User: How can a nanobody grip a patch made largely of small side chains and exposed backbone, with a few charges among them? The target is an archaeal protein from Methanomicrobiales, annotated as resembling the cell shape determination protein CcmA, and the sequence may cover just one domain.

Target: MARMARVIQKGSTFYAPKGAYYEGNVRIDGDFIVPARTHFWGRLVVTGRLELGKKSSVALDVECGSAIIGSHARIKGPLVSAGDVSLLDHCVVYTVTAGGKVMLRPDVHVGDVTSADTIIVHGKVKSGKLTGKSMKVLGN

Starting nanobody: QVQLQESGGGLVQPGGSLRLSCAASGTTVSSSLMGWYRQAPGKERELVASITPSGSTYYAESVEGRFTISRDNVKNTLYLQMNSLKPEDTAMYYCRDLFRGSWGQGTQVTVSS

Backbone model:
């Protein structure tokens, strides 16, 4: 039984309800806060800031204004961001292209990453080619 | 071959407005991650504003509320409307197609009394 849950709006920010499951494509015109373990089976487009909760998943592409991707989250397609992207610990993301900075936390697995600015790598990551204006590698 | 041609820069008083244009060929503006970047004398190039294919946007904190990125898909042109200009906005402004890695040659914006 696949039913797209509605979103909750508070001001210019939208929230997915706890335990939400989205079968089709989702577009949010604003900021979008997604709790843990929320699953998207289509594309996810967020015109503002995306906060994707831990252990959440997106089966296709993500486009956003900026993103914080929660620990252990999985994005099977490209993540394209107008601004900054942070991939928290243990994320698995196909590729990242960002107009701003990209931060990769420990144990992230990602393909190619392109940033027009700095790529910051914390600890060990598994990645494809990293292309940025500059690169910072930080321990522990 | 991607070509990006910026225009619309100039000298303006504080509080004034300018609209920058970036005419593109060899790429489709609506299908790429497009951005405006600027470089002030003695400073590194920085992101000002950008727009994704689906219309998601980002603005640097220093320009939010004053600058607006937009595009005209028929003219294949990217725009930056700059209002309430400040001397700190003085810089060479560049258009970029991030999917292709291409840069324009830049247009100078000078904000001075």
């Amino acid at each position: 039984m696949a039913r797209m849950a509605r979103v909750i709006q508070k001001g210019s920010t939208f929230y997915a309800p706890k335990g939400a499951y989205y079968e089709g494509n989702v577009r949010i015109d604003g900021d979008f806060i997604v709790p843990a373990r929320t699953h998207f089976w289509g594309r996810l487009v967020v015109t503002g800031r995306l906060e994707l909760g831990k252990k959440s998943s997106v089966a296709l592409d993500v486009e956003c204004g900026s993103a914080i991707i929660g620990s252990h989250a999985r994005i099977k397609g490209p993540l394209v961001s107008a601004g900054d992207v942070s991939l928290l610990d243990h994320c698995v993301v196909y590729t990242v292209t960002a107009g701003g900075k990209v931060m990769l936390r420990p144990d992230v697995h990602v393909g190619d990453v392109t940033s027009a600015d700095t790529i910051i790598v914390h600890g060990k990551v598994k990645s494809g080619k990293l292309t940025g204006k500059s690169m910072k590698v930080l321990g522990n | 071959q991607v070509q990006l041609q910026e225009s619309g820069g100039g000298l303006v008083q504080p509080g004034g407005s300018l609209r920058l244009s970036c005419a593109a060929s060899g790429t489709t503006v609506s299908s790429s991650l497009m951005g405006w970047y600027r470089q002030a004398p003695g400073k590194e190039r920085e992101l000002v504003a950008s727009i994704t294919p689906s219309g998601s946007t980002y603005y640097a904190e220093s320009v939010e509320g004053r600058f607006t990125i937009s595009r005209d898909n028929v003219k294949n042109t990217l725009y930056l409307q700059m209002n309430s200009l400040k001397p700190e906005d003085t810089a060479m402004y560049y258009c970029r197609d991030l999917f292709r890695g291409s840069w324009g040659q830049g247009t100078q914006v000078t904000v001075s009394s």

Advisor: Such a surface offers close nonpolar contact and backbone hydrogen bonds, while any charge that gets covered needs a partner. All structures and changes in binding here come from computation, not measurement. Numbering runs sequentially along each chain, rather than by an antibody scheme. Each variant is compared with the baseline, the best design so far.

User: In CDR2, the binder's Ser54 lies against the target's Val45 and Glu63. Its side chain hydrogen-bonds to Glu63, and its backbone to Arg27 and Glu63. What does p.Ser54Leu do?

Advisor: The variant is predicted to bind more tightly and becomes the baseline. Leucine gives up the side-chain hydrogen bond but keeps the backbone bonds, still touches Val45 and Glu63, and reaches the target's Arg43. Covering valine and the carbon-rich stems of the charged residues probably outweighs the lost hydroxyl.

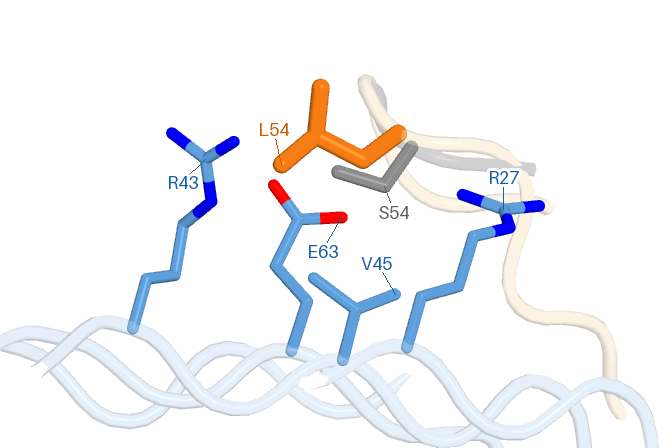
The site of p.Ser54Leu, with the old side chain in gray, the new one in orange, and target residues Arg27, Arg43, Val45 and Glu63 in blue. These views use one predicted model apiece and draw its polar contacts as dashes; the text goes by what most predictions agree on, which may be fewer bonds.

User: The binder's Leu33, in CDR1, rests on the target's Ser81, Thr97 and Ala98. How does p.Leu33Thr fare?

Advisor: It is computed to be strongly unfavorable. Threonine makes no lasting contact with the target. The binder's Tyr37 also loses its hold on Gly99 and Ala116, and its Glu44 loses a salt bridge to Lys133, although Thr52, Leu98 and Phe99 gain contacts. Threonine seems too short to span the gap, so the binder may settle differently.

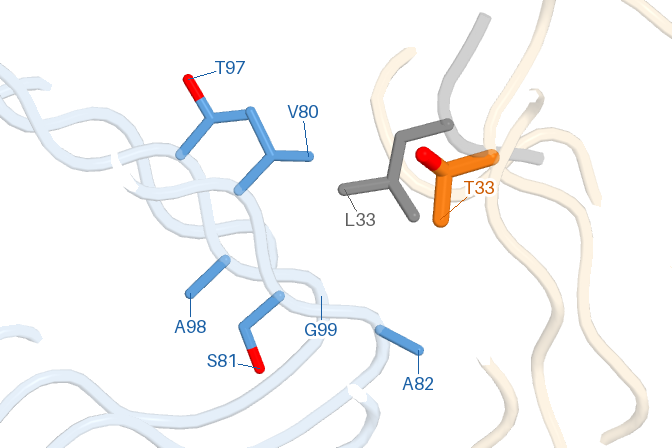
A close view of p.Leu33Thr with target residues Ser81, Thr97 and Ala98.

User: In CDR3, the binder's Leu98 touches the target's Thr97, Ala98 and Ala116. What about p.Leu98Phe?

Advisor: This variant is predicted to bind much more weakly. The ring contacts Gly99 and Ala116 but leaves Thr97 and Ala98. The binder's Leu33 loses those same partners, and its Phe99 loses the target's Val80. The added bulk probably pushes neighboring side chains off the surface.

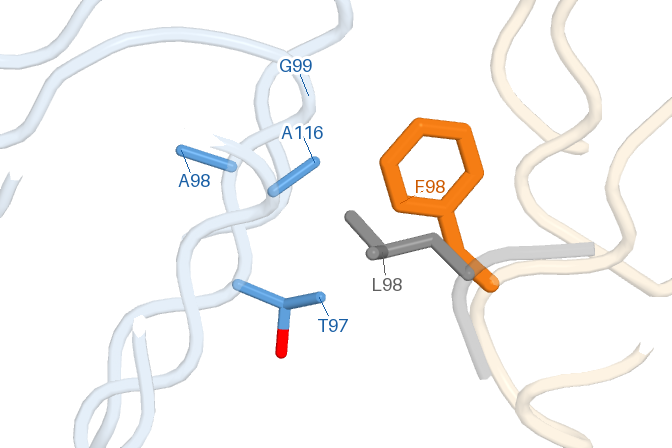
The p.Leu98Phe substitution beside target residues Thr97, Ala98, Gly99 and Ala116.

User: The binder's Tyr58, in CDR2, lies over the target's Ala82 and Gly83. What happens with p.Tyr58Ile?

Advisor: Predicted binding is far worse. Isoleucine still touches both residues and adds the target's Gly65, so the contacts alone do not explain the loss. One possibility is that a flat ring covers this nearly bare backbone better than a branched chain can.

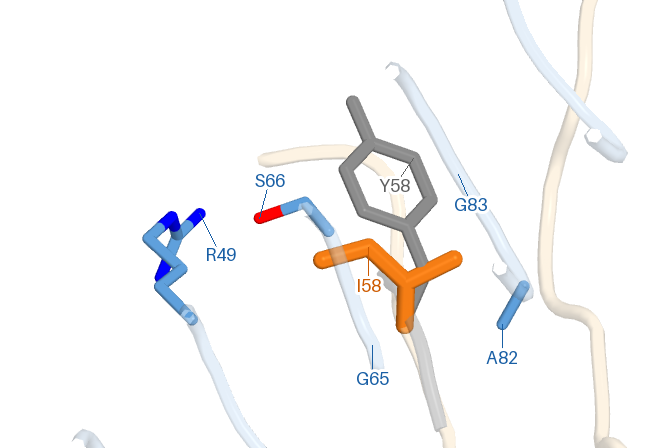
Position 58 in p.Tyr58Ile, shown with target residues Gly65, Ala82 and Gly83.

User: And p.Tyr58Glu, which replaces the ring over Ala82 and Gly83 with an acid?

Advisor: That is computed to be highly unfavorable, and the nanobody adopts a different pose. Glutamate now touches the target's Lys54 and Gly70 and hydrogen-bonds to its Ser71. These contacts belong to another arrangement and do not strengthen the original one, where a carboxylate would likely shed water with little in return.

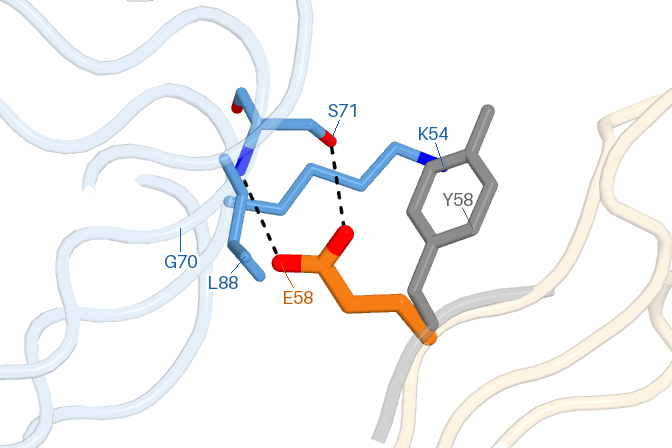
A view of p.Tyr58Glu with the old binder laid onto the new pose, near target residues Lys54, Gly70 and Ser71.

User: How does a neutral amide do over the same alanine and glycine, in p.Tyr58Gln?

Advisor: It is predicted to bind much worse. The complex cannot be placed reliably, so there are no new contacts to interpret. Since glutamine is uncharged, the loss of the ring looks like the shared problem.

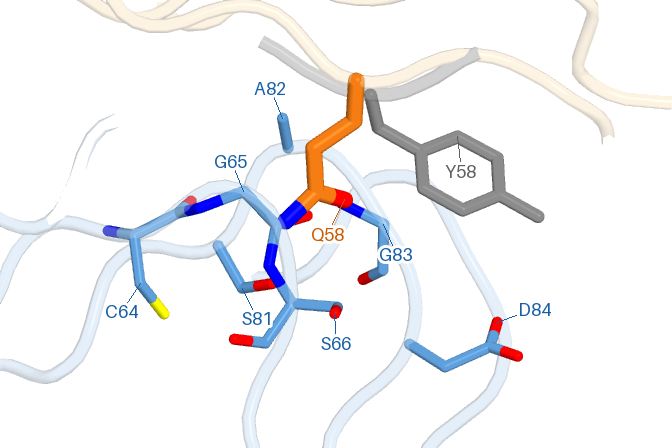
The p.Tyr58Gln variant laid onto the earlier design's pose, around target residues Ala82 and Gly83.

User: The binder's Thr52, also in CDR2, hydrogen-bonds to the target's Glu63 and sits against Val80 and Ala82. What is the effect of p.Thr52Leu?

Advisor: The substitution is computed to be very unfavorable. Leucine touches Glu63, Val80, Ser81 and Ala82, without the hydrogen bond. The binder's Ser56 picks up a bond to Glu63, but Leu33 shifts from Thr97 and Ala98 toward Ala82, and Tyr37 loses its bond to the Gly99 backbone. A larger side chain here appears to wedge the surrounding interface out of position.

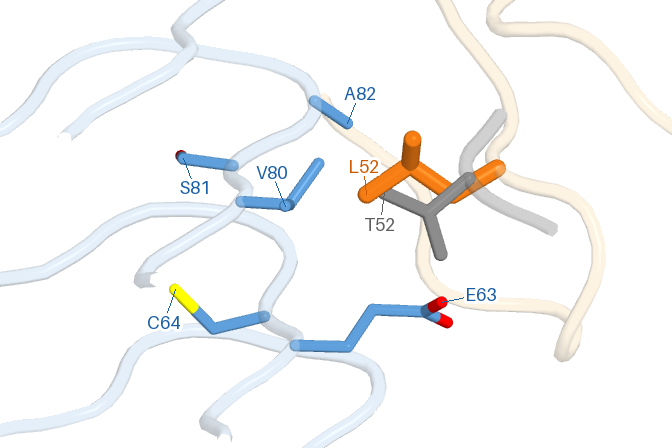
Detail of p.Thr52Leu among target residues Glu63, Val80, Ser81 and Ala82.

User: Isoleucine shares threonine's branching. What does p.Thr52Ile do in that space between Glu63, Val80 and Ala82?

Advisor: Much weaker binding is predicted, and no dependable binding geometry emerges. Matching the branching is apparently not enough, perhaps because isoleucine still takes up more room.

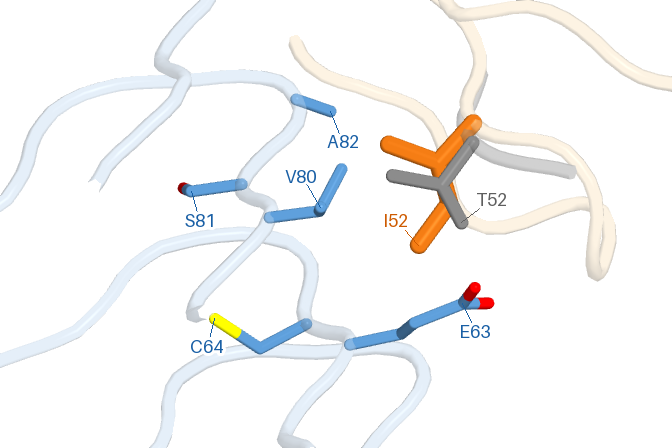
The site of p.Thr52Ile with target residues Glu63, Val80 and Ala82.

User: Back at the binder's Tyr58, over Ala82 and Gly83, what about p.Tyr58Arg?

Advisor: This variant is predicted to bind far worse, with its placement on the target left uncertain. Arginine has a flat tip, but its charge and flexibility probably make it a poor stand-in for an aromatic ring.

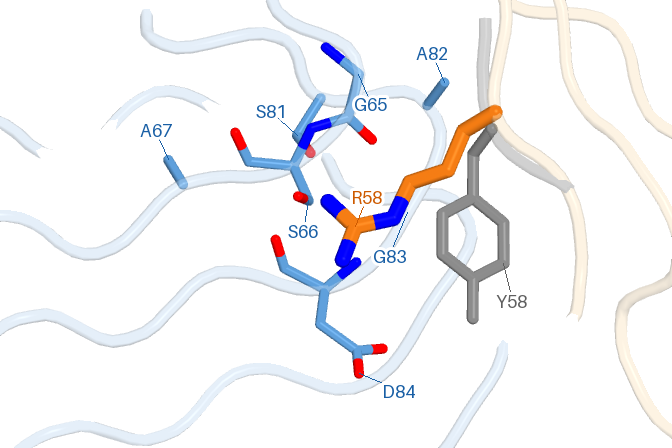
The p.Tyr58Arg variant superimposed on the earlier design's pose, with target residues Gly65, Ala82 and Gly83.

User: The binder's Thr52 offers Glu63 a hydroxyl, and tyrosine has one too. How does p.Thr52Tyr turn out?

Advisor: It is computed to be strongly unfavorable, and the modelling settles on no trustworthy arrangement. Tyrosine carries its hydroxyl at the far end of a large ring, which is unlikely to fit where threonine does.

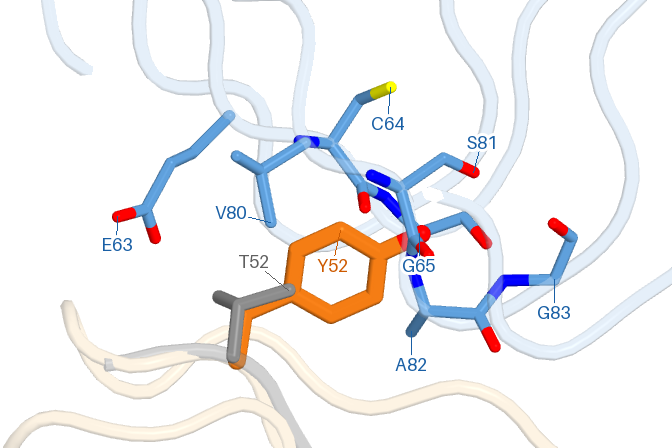
The p.Thr52Tyr variant placed on the earlier design's pose, beside target residues Glu63, Val80 and Ala82.

User: Returning to the binder's Leu98, against Thr97, Ala98 and Ala116, what does p.Leu98Val do?

Advisor: The variant is predicted to bind better, so it becomes the baseline, carrying Leu54 and Val98. Valine touches only Ala116, so added contact cannot explain the gain. Together with the phenylalanine result, this suggests that a compact residue lets the rest of the interface seat more comfortably.

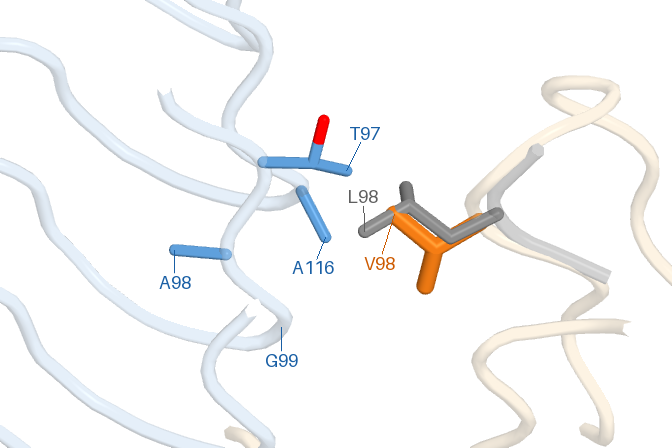
A close view of p.Leu98Val with target residues Thr97, Ala98 and Ala116.

User: The binder's Pro53, in CDR2, only grazes the target's Glu63. What follows from p.Pro53Arg?

Advisor: It is predicted to bind more weakly. Arginine forms a salt bridge with Glu63, but it also comes close to the target's positively charged Arg43. That repulsion, perhaps with the loss of proline's rigidity, may cost more than the bridge returns.

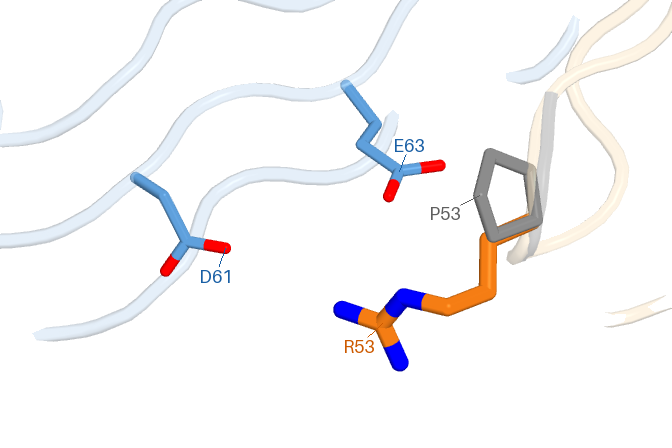
The p.Pro53Arg substitution near target residues Asp61 and Glu63.

User: At the base of CDR3, the binder's Arg96 leans on the target's Ala116. How does p.Arg96Ile compare?

Advisor: It is computed to be favorable and joins Leu54 and Val98 in the baseline. Isoleucine only brushes Ala116, and the binder's Val98 loses its contact there, so the contacts do not account for the improvement. Removing a long, charged side chain beside a nonpolar residue may lower the cost of displacing water.

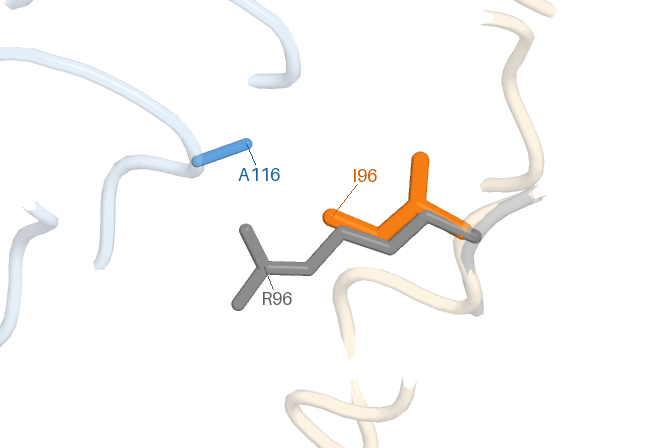
Position 96 in p.Arg96Ile, shown with target residue Ala116.

User: The binder's Thr57, in CDR2, forms a backbone-to-backbone hydrogen bond with the target's Thr47. What about p.Thr57Asn?

Advisor: Predicted binding is essentially unchanged, and the baseline keeps threonine. The backbone bond persists, though the binder's Leu33 loses touch with Ser81. A contact made by the main chain plausibly tolerates either side chain.

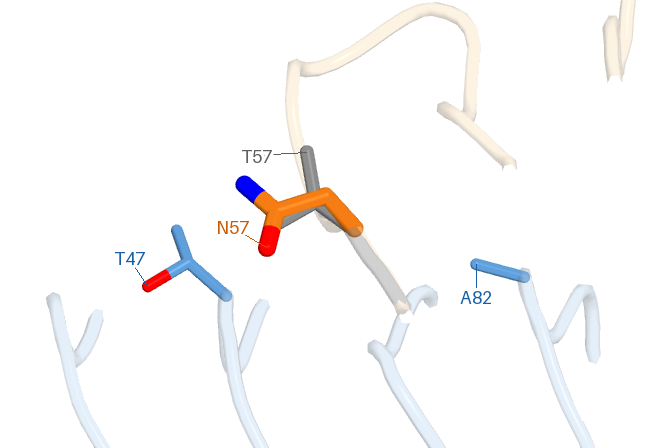
Detail of p.Thr57Asn with target residues Thr47 and Ala82.

User: What does p.Thr52Ala do to the binder residue that bonds to Glu63 and touches Val80 and Ala82?

Advisor: It is computed to be about neutral, so Thr52 stays. Alanine touches only Glu63, and the binder's Leu33 loses Ser81. However, Glu63 gains hydrogen bonds from the binder's Gly55 backbone and from both the backbone and side chain of Ser56. The loop seems able to replace the missing hydroxyl, which points to size as the likelier problem with leucine, isoleucine and tyrosine.

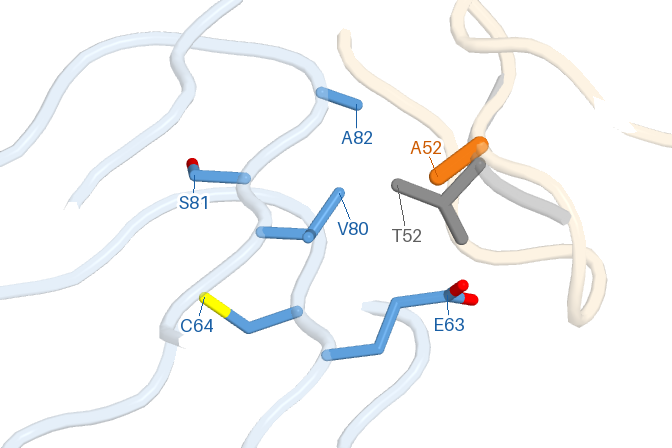
The site of p.Thr52Ala among target residues Glu63, Val80 and Ala82.

User: In this baseline, the binder's Leu33 contacts Ser81, Ala82, Thr97 and Ala98. How does p.Leu33Phe fare?

Advisor: It is predicted to bind much more weakly, and its position on the target is unresolved. With the threonine result, this suggests a gap that suits leucine's length but cannot take a rigid ring.

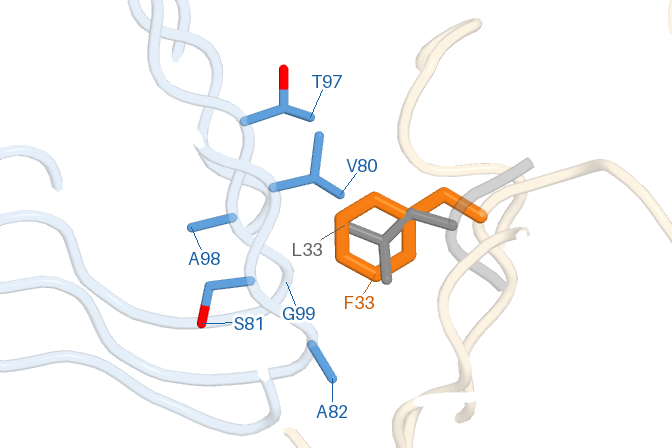
The p.Leu33Phe substitution with target residues Ser81, Ala82, Thr97 and Ala98.

User: Which design comes out best overall?

Advisor: The one combining p.Ser54Leu, p.Arg96Ile and p.Leu98Val. It is predicted to bind far better than the starting nanobody, and its interface is modelled with confidence.

Its sequence: QVQLQESGGGLVQPGGSLRLSCAASGTTVSSSLMGWYRQAPGKERELVASITPLGSTYYAESVEGRFTISRDNVKNTLYLQMNSLKPEDTAMYYCIDVFRGSWGQGTQVTVSS

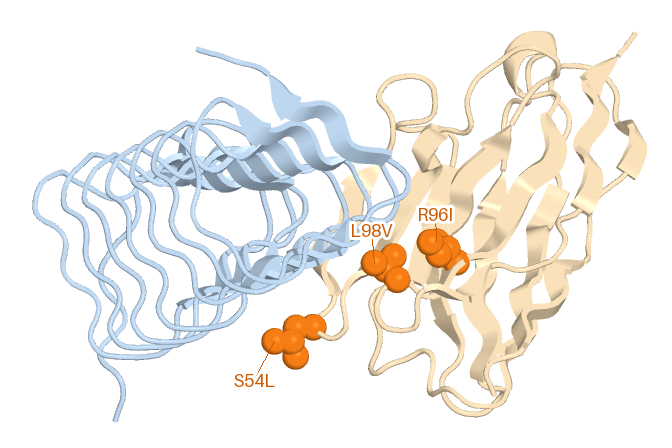
The whole final complex, with the target in pale blue, the binder in pale orange, and side chains that differ from the start as orange spheres.

User: So what does this target want from a binder?

Advisor: The predictions favor an interface led by CDR2 and rich in backbone hydrogen bonds. The binder's Ser50 and Ser56 bond to the backbones of the target's Ala82 and Val46, while the main chain at binder positions 54 and 57 engages Arg27, Glu63 and Thr47. Outside that loop, the binder's Tyr37 bonds to the Gly99 backbone and its Phe99 rests on Val80 and Thr97, although neither is varied here.

Among binder side chains, the predictions favor leucine at 33, tyrosine's ring at 58 over the target's Ala82 and Gly83, and leucine at 54 beside Val45. Position 52 does best with a small residue, threonine or alanine, with the loop supplying hydrogen bonds to Glu63. Isoleucine at 96 and valine at 98 are preferred despite making little direct contact.

They argue against bulk at 52 or 98, threonine or phenylalanine at 33, giving up the ring at 58, and arginine at 53, close to the target's Arg43.